# A helical minibinder against an Ignisphaera PLD phosphodiesterase domain-containing protein

Target sequence: MPKLVIGFRAGREVVELMNKASKRVWVCTPYIGQRYIEFLALNKRRGLDVRVLIRKCIENRVVIEKARTLGLELRLLENLHAKIYIIDNQCIVGSLNLTESGIEYNIELMLVIDKESDSELFDSLEKAFQLLWTISQPIS

Starting binder sequence: DDRDERDDIRRIIRQAGRAIEAIRSIRADARAGIKEVRERNPGDEEAQKAIRALEPALEELLPVQNALEEFLRELEEIIDSS

Predicted complex (target, then binder):
């Protein structure tokens, strides 16, 4: 059964999962803050499989350039609305953008899907991420 | 006080609505991607097999979406009854 997580600063649970990650951090979200691009670059330097997929739009211009400078694998998709976070064997979906506003200043509602407990749903979300990743545009 | 509690419930209702839309968006974005792969790879049997398998997998999200919509309706009833 997916776990419901709701509350003020509930998105911090996602950051904690990223801190504890040992294999991968895959992020699909329309918007991401510069602080979190830097954080994900640290995860990549730890040797994790890091994937970042965001919306191709003017609002993301600065974070795209920061990802390029830091050597983070970032991809772009026009009209992206999906929010999927896969961290090792847990998937998170819900209201959260990985921004300072989303993490520090919002009430958020999320579902945490564990690969062992909810294997079919997890696999479906993983496949959805992989499709979006495959059709997206690398920044170079 | 009672005003503060109702305001907190209203904020939760708003975020539940955003979460429901996020789940709809996963399905919508994935379907657009399936269409793109189908159109760009008509003779690629492996690509066609892969996207055919993905379509029913996306239906796994619908029961989750429906449960959140029911949760949202229950919260709205609490607000309306007070």
């Amino acid at each position: 059964m997916p776990k419901l997580v709701i509350g003020f600063r509930a998105g911090r649970e996602v950051v904690e999962l990223m801190n504890k990650a040992s294999k991968r951090v895959w992020v699909c979200t329309p918007y991401i803050g510069q602080r979190y691009i830097e954080f994900l670059a640290l995860n990549k330097r730890r040797g994790l499989d890091v994937r970042v997929l965001i919306r191709k739009c003017i609002e993301n211009r600065v974070v795209i350039e920061k990802a390029r400078t830091l050597g983070l694998e970032l991809r772009l998709l026009e009209n992206l609305h999906a929010k999927i976070y896969i961290i090792d064997n847990q998937c998170i979906v819900g209201s959260l953008n990985l921004t300072e506003s989303g993490i520090e200043y919002n009430i958020e509602l999320m579902l945490v899907i564990d690969k062992e407990s909810d294997s079919e749903l997890f696999d479906s979300l993983e496949k959805a991420f992989q499709l979006l990743w495959t059709i997206s545009q690398p920044i170079s | 006080d009672d005003r503060d509690e109702r305001d907190d419930i209203r904020r939760i209702i708003r975020q539940a609505g955003r979460a429901i839309e996020a789940i709809r968006s996963i399905r919508a974005d994935a379907r657009a991607g399936i269409k793109e792969v189908r159109e760009r790879n008509p003779g690629d049997e492996e690509a066609q097999k892969a996207i055919r398998a993905l379509e029913p997998a996306l239906e796994e999200l619908l029961p989750v979406q429906n449960a959140l919509e029911e949760f949202l309706r229950e919260l709205e009833e609490i607000i309306d009854s007070s």

The target was a PLD phosphodiesterase domain-containing protein from Ignisphaera, or possibly one domain of it. The 82-residue binder met it with two helices. Helix 1 crossed the target's strands at I107 and L109 and its loops at G94–S95 and H81–A82. Helix 2 followed the target helix bearing L121, S124 and L131, then reached the strand residues L109 and L111.

All structures and outcomes here were predicted by computer, and none was verified in the laboratory. Each variant was made from the best design so far, called the template, and every swap names a binder residue.

## The strands and the flanking helix

The first variant combined A16E and E36H. Binder A16 had only grazed target L109, as binder E36 had target I135. The modelled interface deteriorated sharply, and the binder could not be placed reliably. A glutamate at position 16 may have been costly among hydrophobic side chains that could not compensate its charge, although E36H could also have contributed.

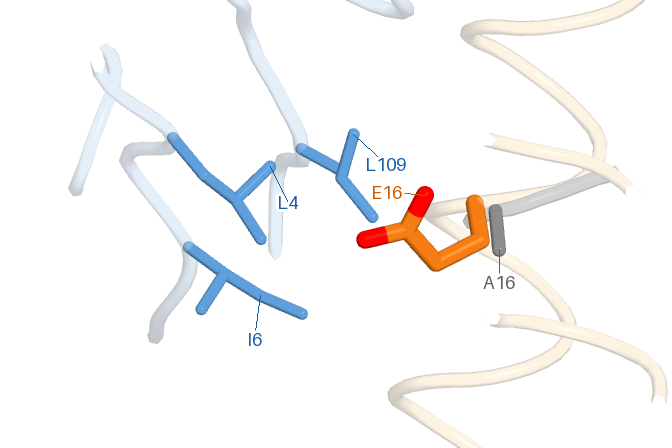
A16E, laid onto the template's pose near target L4, I6 and L109, with the old side chain gray, the new one orange and target residues blue. Only one of the repeated predictions is pictured each time, with dashes for its possible hydrogen bonds; the text goes by what most predictions agree on, which may be fewer bonds.

E36D came with V64A, shortening both the glutamate near target I135 and a valine that had rested on target L121. This variant was predicted to bind more weakly. Its position was uncertain, but alanine plausibly left some of that leucine's hydrophobic surface uncovered.

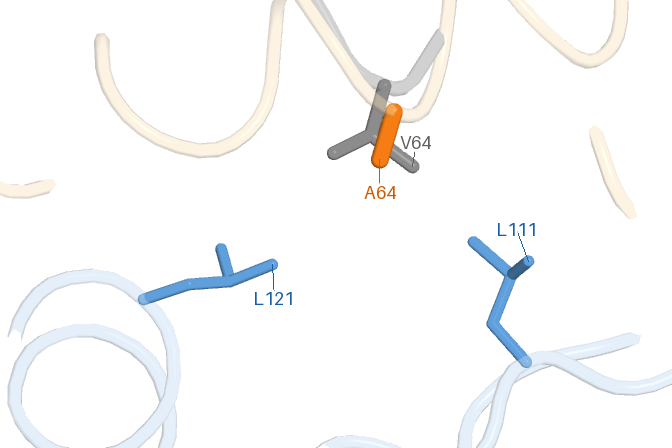
V64A beside target L111 and L121.

A57L and E60S changed residues that both touched target S124. Binder A57 had also hydrogen-bonded to it through the backbone, while binder E60 lay near the like charge of target E120. The modelled interface deteriorated, leaving no trustworthy arrangement to inspect. Any relief of charge repulsion may have been outweighed by crowding from the leucine.

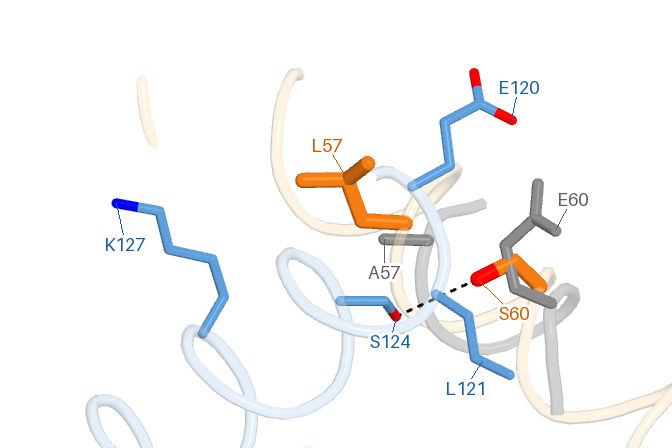
A57L and E60S with target E120, L121, S124 and K127.

The next variant carried I12Y, Q15H, I26S and E36I. Binder I12 had touched target I6, binder Q15 had hydrogen-bonded to target S95 and the I107 backbone, and binder E36 had brushed target I135. Binder I26 had nestled among target A82, I84, V93 and L125. Predicted binding was far weaker, with no dependable placement. Putting a small polar serine into that hydrophobic patch was a likely cause, though inseparable from the other swaps.

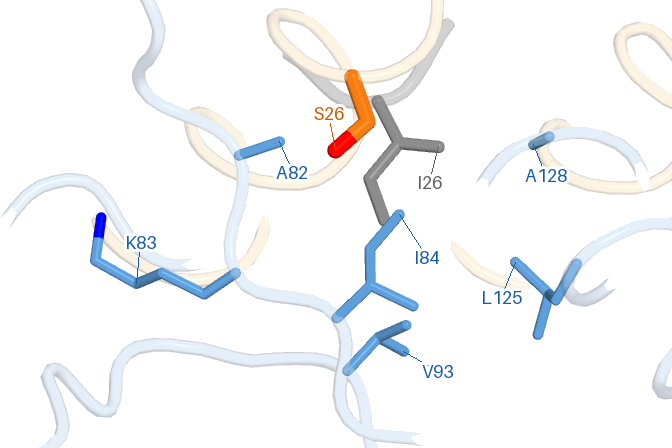
I26S among target A82, K83, I84, V93, L125 and A128.

R11K and I34L were chemically conservative swaps. The arginine had lain against target I107, and the isoleucine had just reached target L131. The pair was predicted to bind more weakly. The complex was too uncertain for its contacts to explain why.

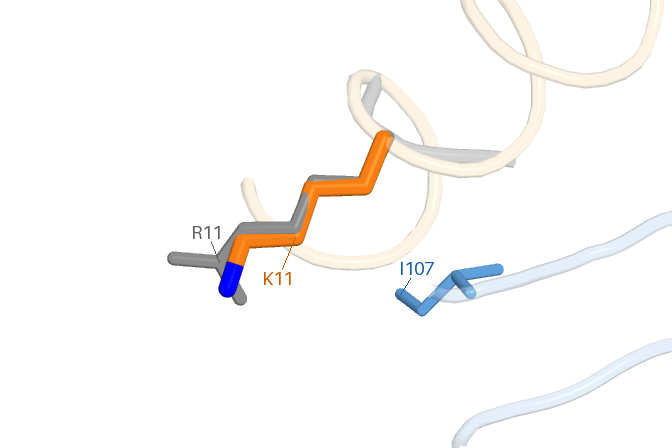
R11K next to target I107.

I26F enlarged the residue in the patch around target I84 and L125, while E36K reversed the charge near target I135. The modelled interface deteriorated greatly, and no clear binding mode emerged. The rigid ring may have been too large for the space. However, every variant that altered position 36 had fared poorly, so the lysine could not be excluded.

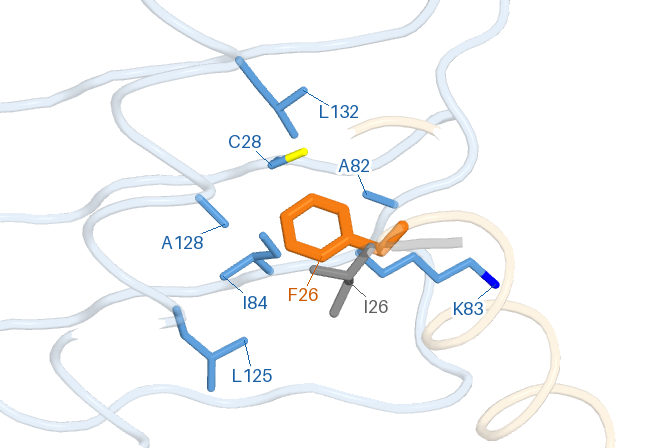
I26F, laid onto the template's pose, with target residues including A82, I84, L125 and L132.

## The loops and the adjoining strand

A22S, A50R, A53E and L61V were made together. Binder A22 had sat against target G94 and binder L61 against target L121 and L125, whereas the alanines at 50 and 53 had no lasting partner. The modelled interface improved greatly, and this variant became the template.

The new serine lay against target K83 and hydrogen-bonded to the backbones of target K83 and G94. A hydroxyl suits such a spot because it can satisfy exposed backbone groups while adding little bulk. Binder R50 reached target T134, binder V61 met target S124 and L125, and binder E53 found no steady contact. Elsewhere, binder D29 gained target L80, and binder A30 and I34 settled on target L131, while binder I26 drew away from target A82, V93 and L125. The serine offered an attractive explanation, but no variant tested it alone.

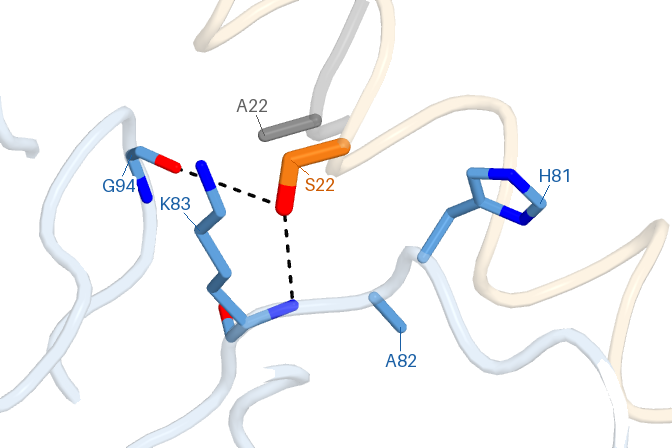
A22S with target H81, A82, K83 and G94.

Q15A and L68F followed. In the template, the glutamine had hydrogen-bonded to target E108 and the I107 backbone, and the leucine had touched target L109 and L111. The variant was predicted to bind more tightly, and both swaps were carried forward.

The phenylalanine spread across target V93, G94, L109, M110 and L111, a largely nonpolar surface suited to a broad ring. Binder A15 sat against target I107 and E108. Nearby, binder R18 now leaned on target S95, hydrogen-bonded to the target's I107 backbone and formed a salt bridge with its E108. Trimming the glutamine may have made room for the arginine, though the gain could have come from either swap.

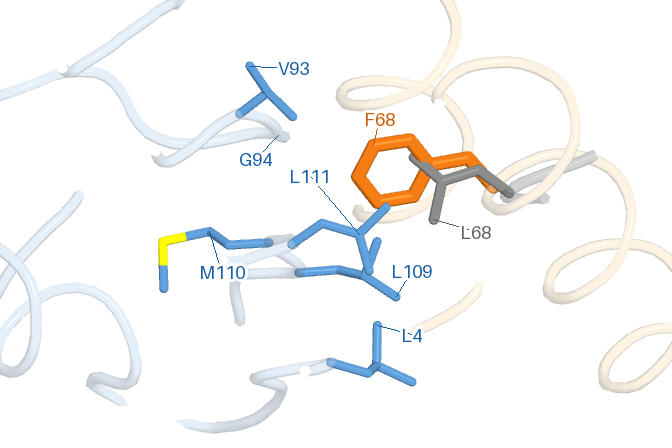
L68F with target L4, V93, G94, L109, M110 and L111.

R11E reversed the charge of the residue on target I107, and A19L enlarged an alanine lying against target G94 and S95. A large deterioration of the modelled interface followed. The glutamate still touched target I107, and the leucine reached target G94, L109 and M110. However, binder F68 lost target V93 and G94, and binder V61 lost target S124. The leucine may have competed with the ring for space, and a negative charge in the region of target E108 may have added to the cost.

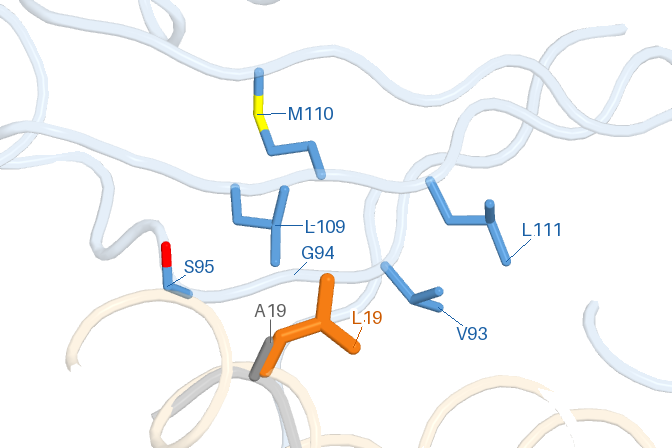
A19L with target V93, G94, S95, L109, M110 and L111.

R18H and V37G replaced the arginine paired with target E108 and a valine resting on target I135. This design was expected to bind much more weakly. Histidine kept contact with target S95 but made neither the salt bridge nor the backbone hydrogen bond, probably because it is shorter and mostly uncharged. Glycine, which also tends to destabilize helices, gave up the valine's contact, and binder E36 came near the like charge of target E78.

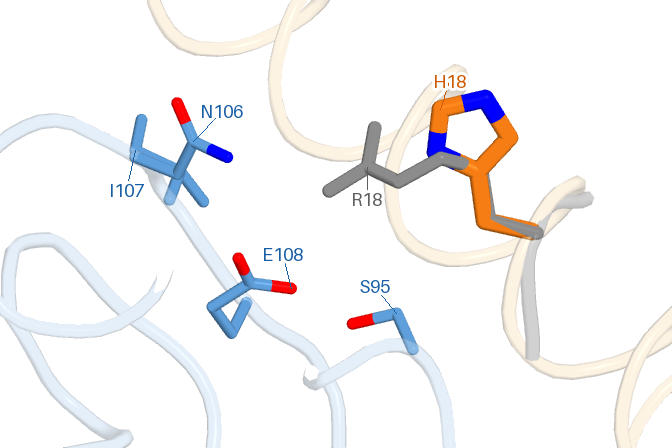
R18H near target S95, N106, I107 and E108.

## The hydrophobic face of the strands

Another variant brought together I12F, R18Q, A57G and F68L. The old residues had engaged, respectively, target I6; target S95, I107 and E108; target S124 and K127; and the target surface around V93 and L109. The modelled interface deteriorated markedly. Although binder F12 touched target I6 and I107, the glutamine kept only target S95, the leucine kept only target L111, and the glycine scarcely reached its partners. Binder F71 also left target I6 and L109, with binder L72 taking up the latter. Losing the salt bridge and the ring at 68 probably mattered, in keeping with earlier variants.

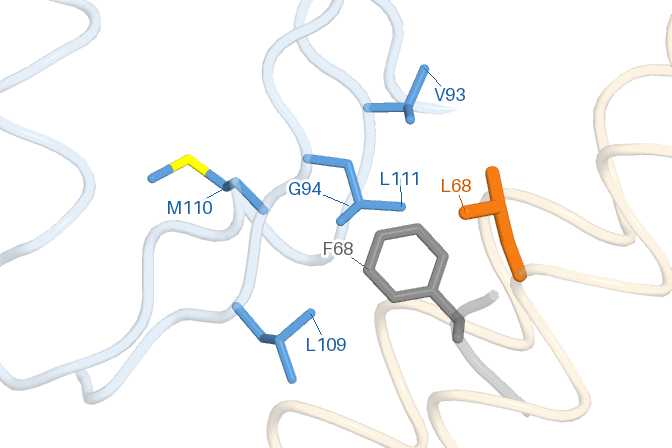
F68L with target V93, G94, L109, M110 and L111.

R11K, A15F, I34Q and L58T altered separate patches. Binder R11 and A15 had touched target I107, the alanine also meeting target E108, while binder I34 and L58 had both covered target L131. The variant was predicted to bind far more weakly and had no well-defined position on the target. A ring at 15 might have obstructed binder R18, and the polar replacements probably suited target L131 poorly.

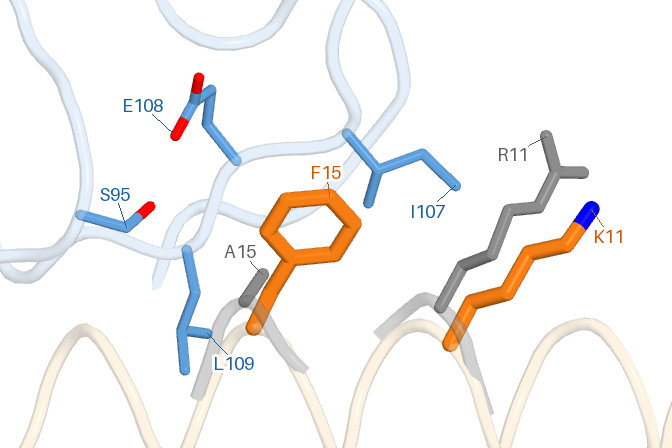
A15F and R11K near target S95, I107, E108 and L109.

I12A and F71A reduced large hydrophobic side chains to methyl groups. The isoleucine had contacted target I6, and the phenylalanine target L4, I6 and L109. The modelled interface improved, making this the new template.

Binder A12 still met target I6, while binder A71 only skimmed target L4 and L109. Binder D8 gained target I107, binder R11 hydrogen-bonded to the backbone of target Y105, and target V93 exchanged binder I23 for binder V64. Less bulk may have let the helices settle differently on the strands, though the separate effects of the swaps remained unknown.

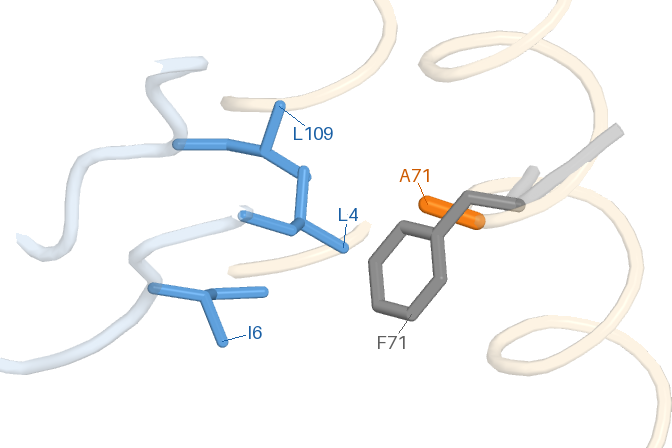
F71A beside target L4, I6 and L109.

## The target helix around S124

A57M and E60N changed an alanine tucked against target S124 and K127 and a glutamate hydrogen-bonded to that serine. Predicted binding weakened. Both new residues kept those partners, but binder V61 lost target S124, suggesting that the longer methionine nudged helix 2 away.

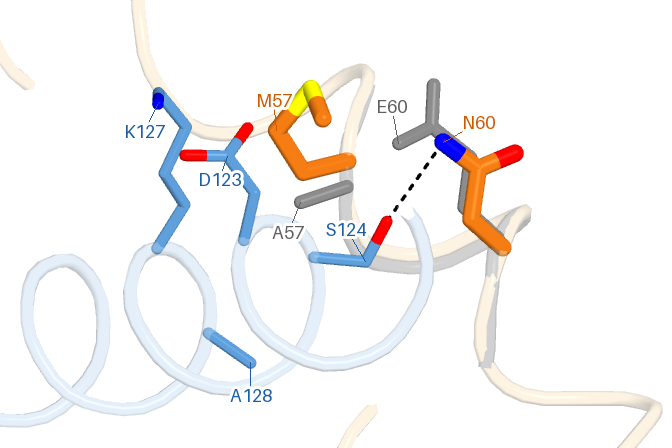
A57M and E60N with target D123, S124, K127 and A128.

A57M was also paired with E46S, so the swap facing target S124 and K127 came with one at a position lacking any regular target contact. Here the modelled interface deteriorated severely. The methionine touched only target K127, the new serine stayed out of contact, and binder V61 and V64 lost target S124 and V93, respectively. Crowding at 57 again seemed plausible, but the contacts did not clearly explain the larger loss.

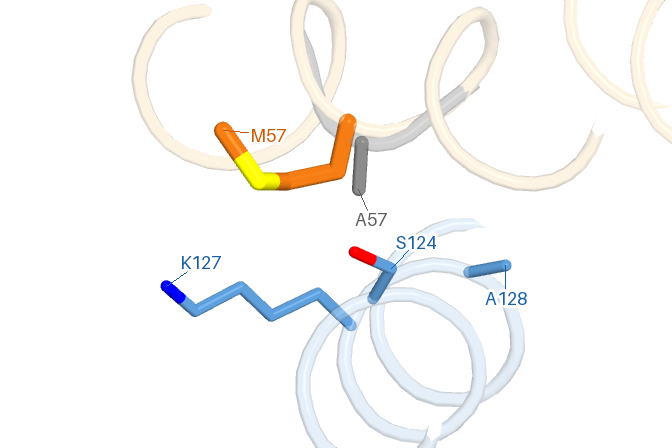
A57M beside target S124, K127 and A128.

I26V with A57M shortened the isoleucine on target I84 and lengthened the alanine on target S124 and K127. The combination was predicted to bind much more weakly. Both positions retained their partners, yet binder V64 lost target V93 and binder F68 lost target L4. Helix 2 may have shifted again, while the valine perhaps filled its space less well. Methionine at 57 was the common suspect, although it was never tried alone.

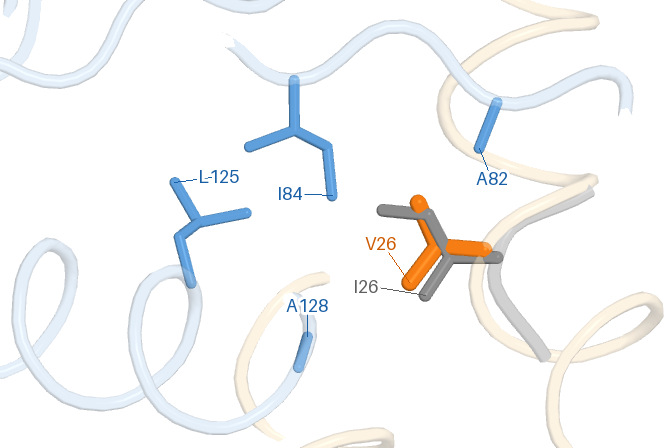
I26V among target A82, I84, L125 and A128.

## What this target wants from a binder

The best design was the template produced by I12A and F71A, which also carried Q15A, A22S, A50R, A53E, L61V and L68F. Its modelled interface was confidently predicted and greatly improved over the start.

Final binder sequence: DDRDERDDIRRAIRAAGRAIESIRSIRADARAGIKEVRERNPGDEEAQKRIRELEPALEEVLPVQNAFEEALRELEEIIDSS

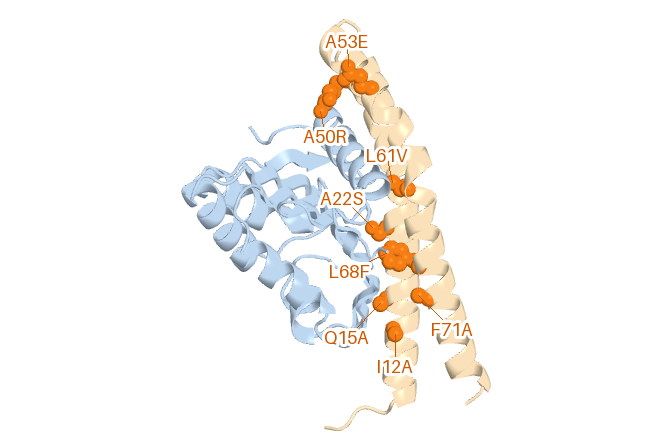
The whole final complex, with the target pale blue, the binder pale orange and side chains that differ from the start as orange spheres.

On helix 1, the predictions favored polar side chains that could reach the target's backbone: serine at 22 for target K83 and G94, aspartate at 29 for target H81 and A82, and arginine at 11 for target Y105. Arginine at 18 bonded to the backbones of target S95 and I107 and also paired with target E108.

Against the nonpolar surfaces, they favored phenylalanine at 68 and valine at 64 over the strands, and isoleucine at 26 on target I84. Aliphatic residues at binder positions 34, 37, 51, 54, 58 and 61 covered target L125, L131 and I135. Alanine was preferred at binder positions 12, 15, 16, 19, 57 and 71, probably because it left room for neighbors to engage.

Because swaps always came in groups, each preference is an inference. Taken together, the predictions argued against bulk at 15, 19 or 57, a negative charge at 16, replacing the isoleucine at 26 or the arginines at 11 and 18, and polar side chains facing target L131.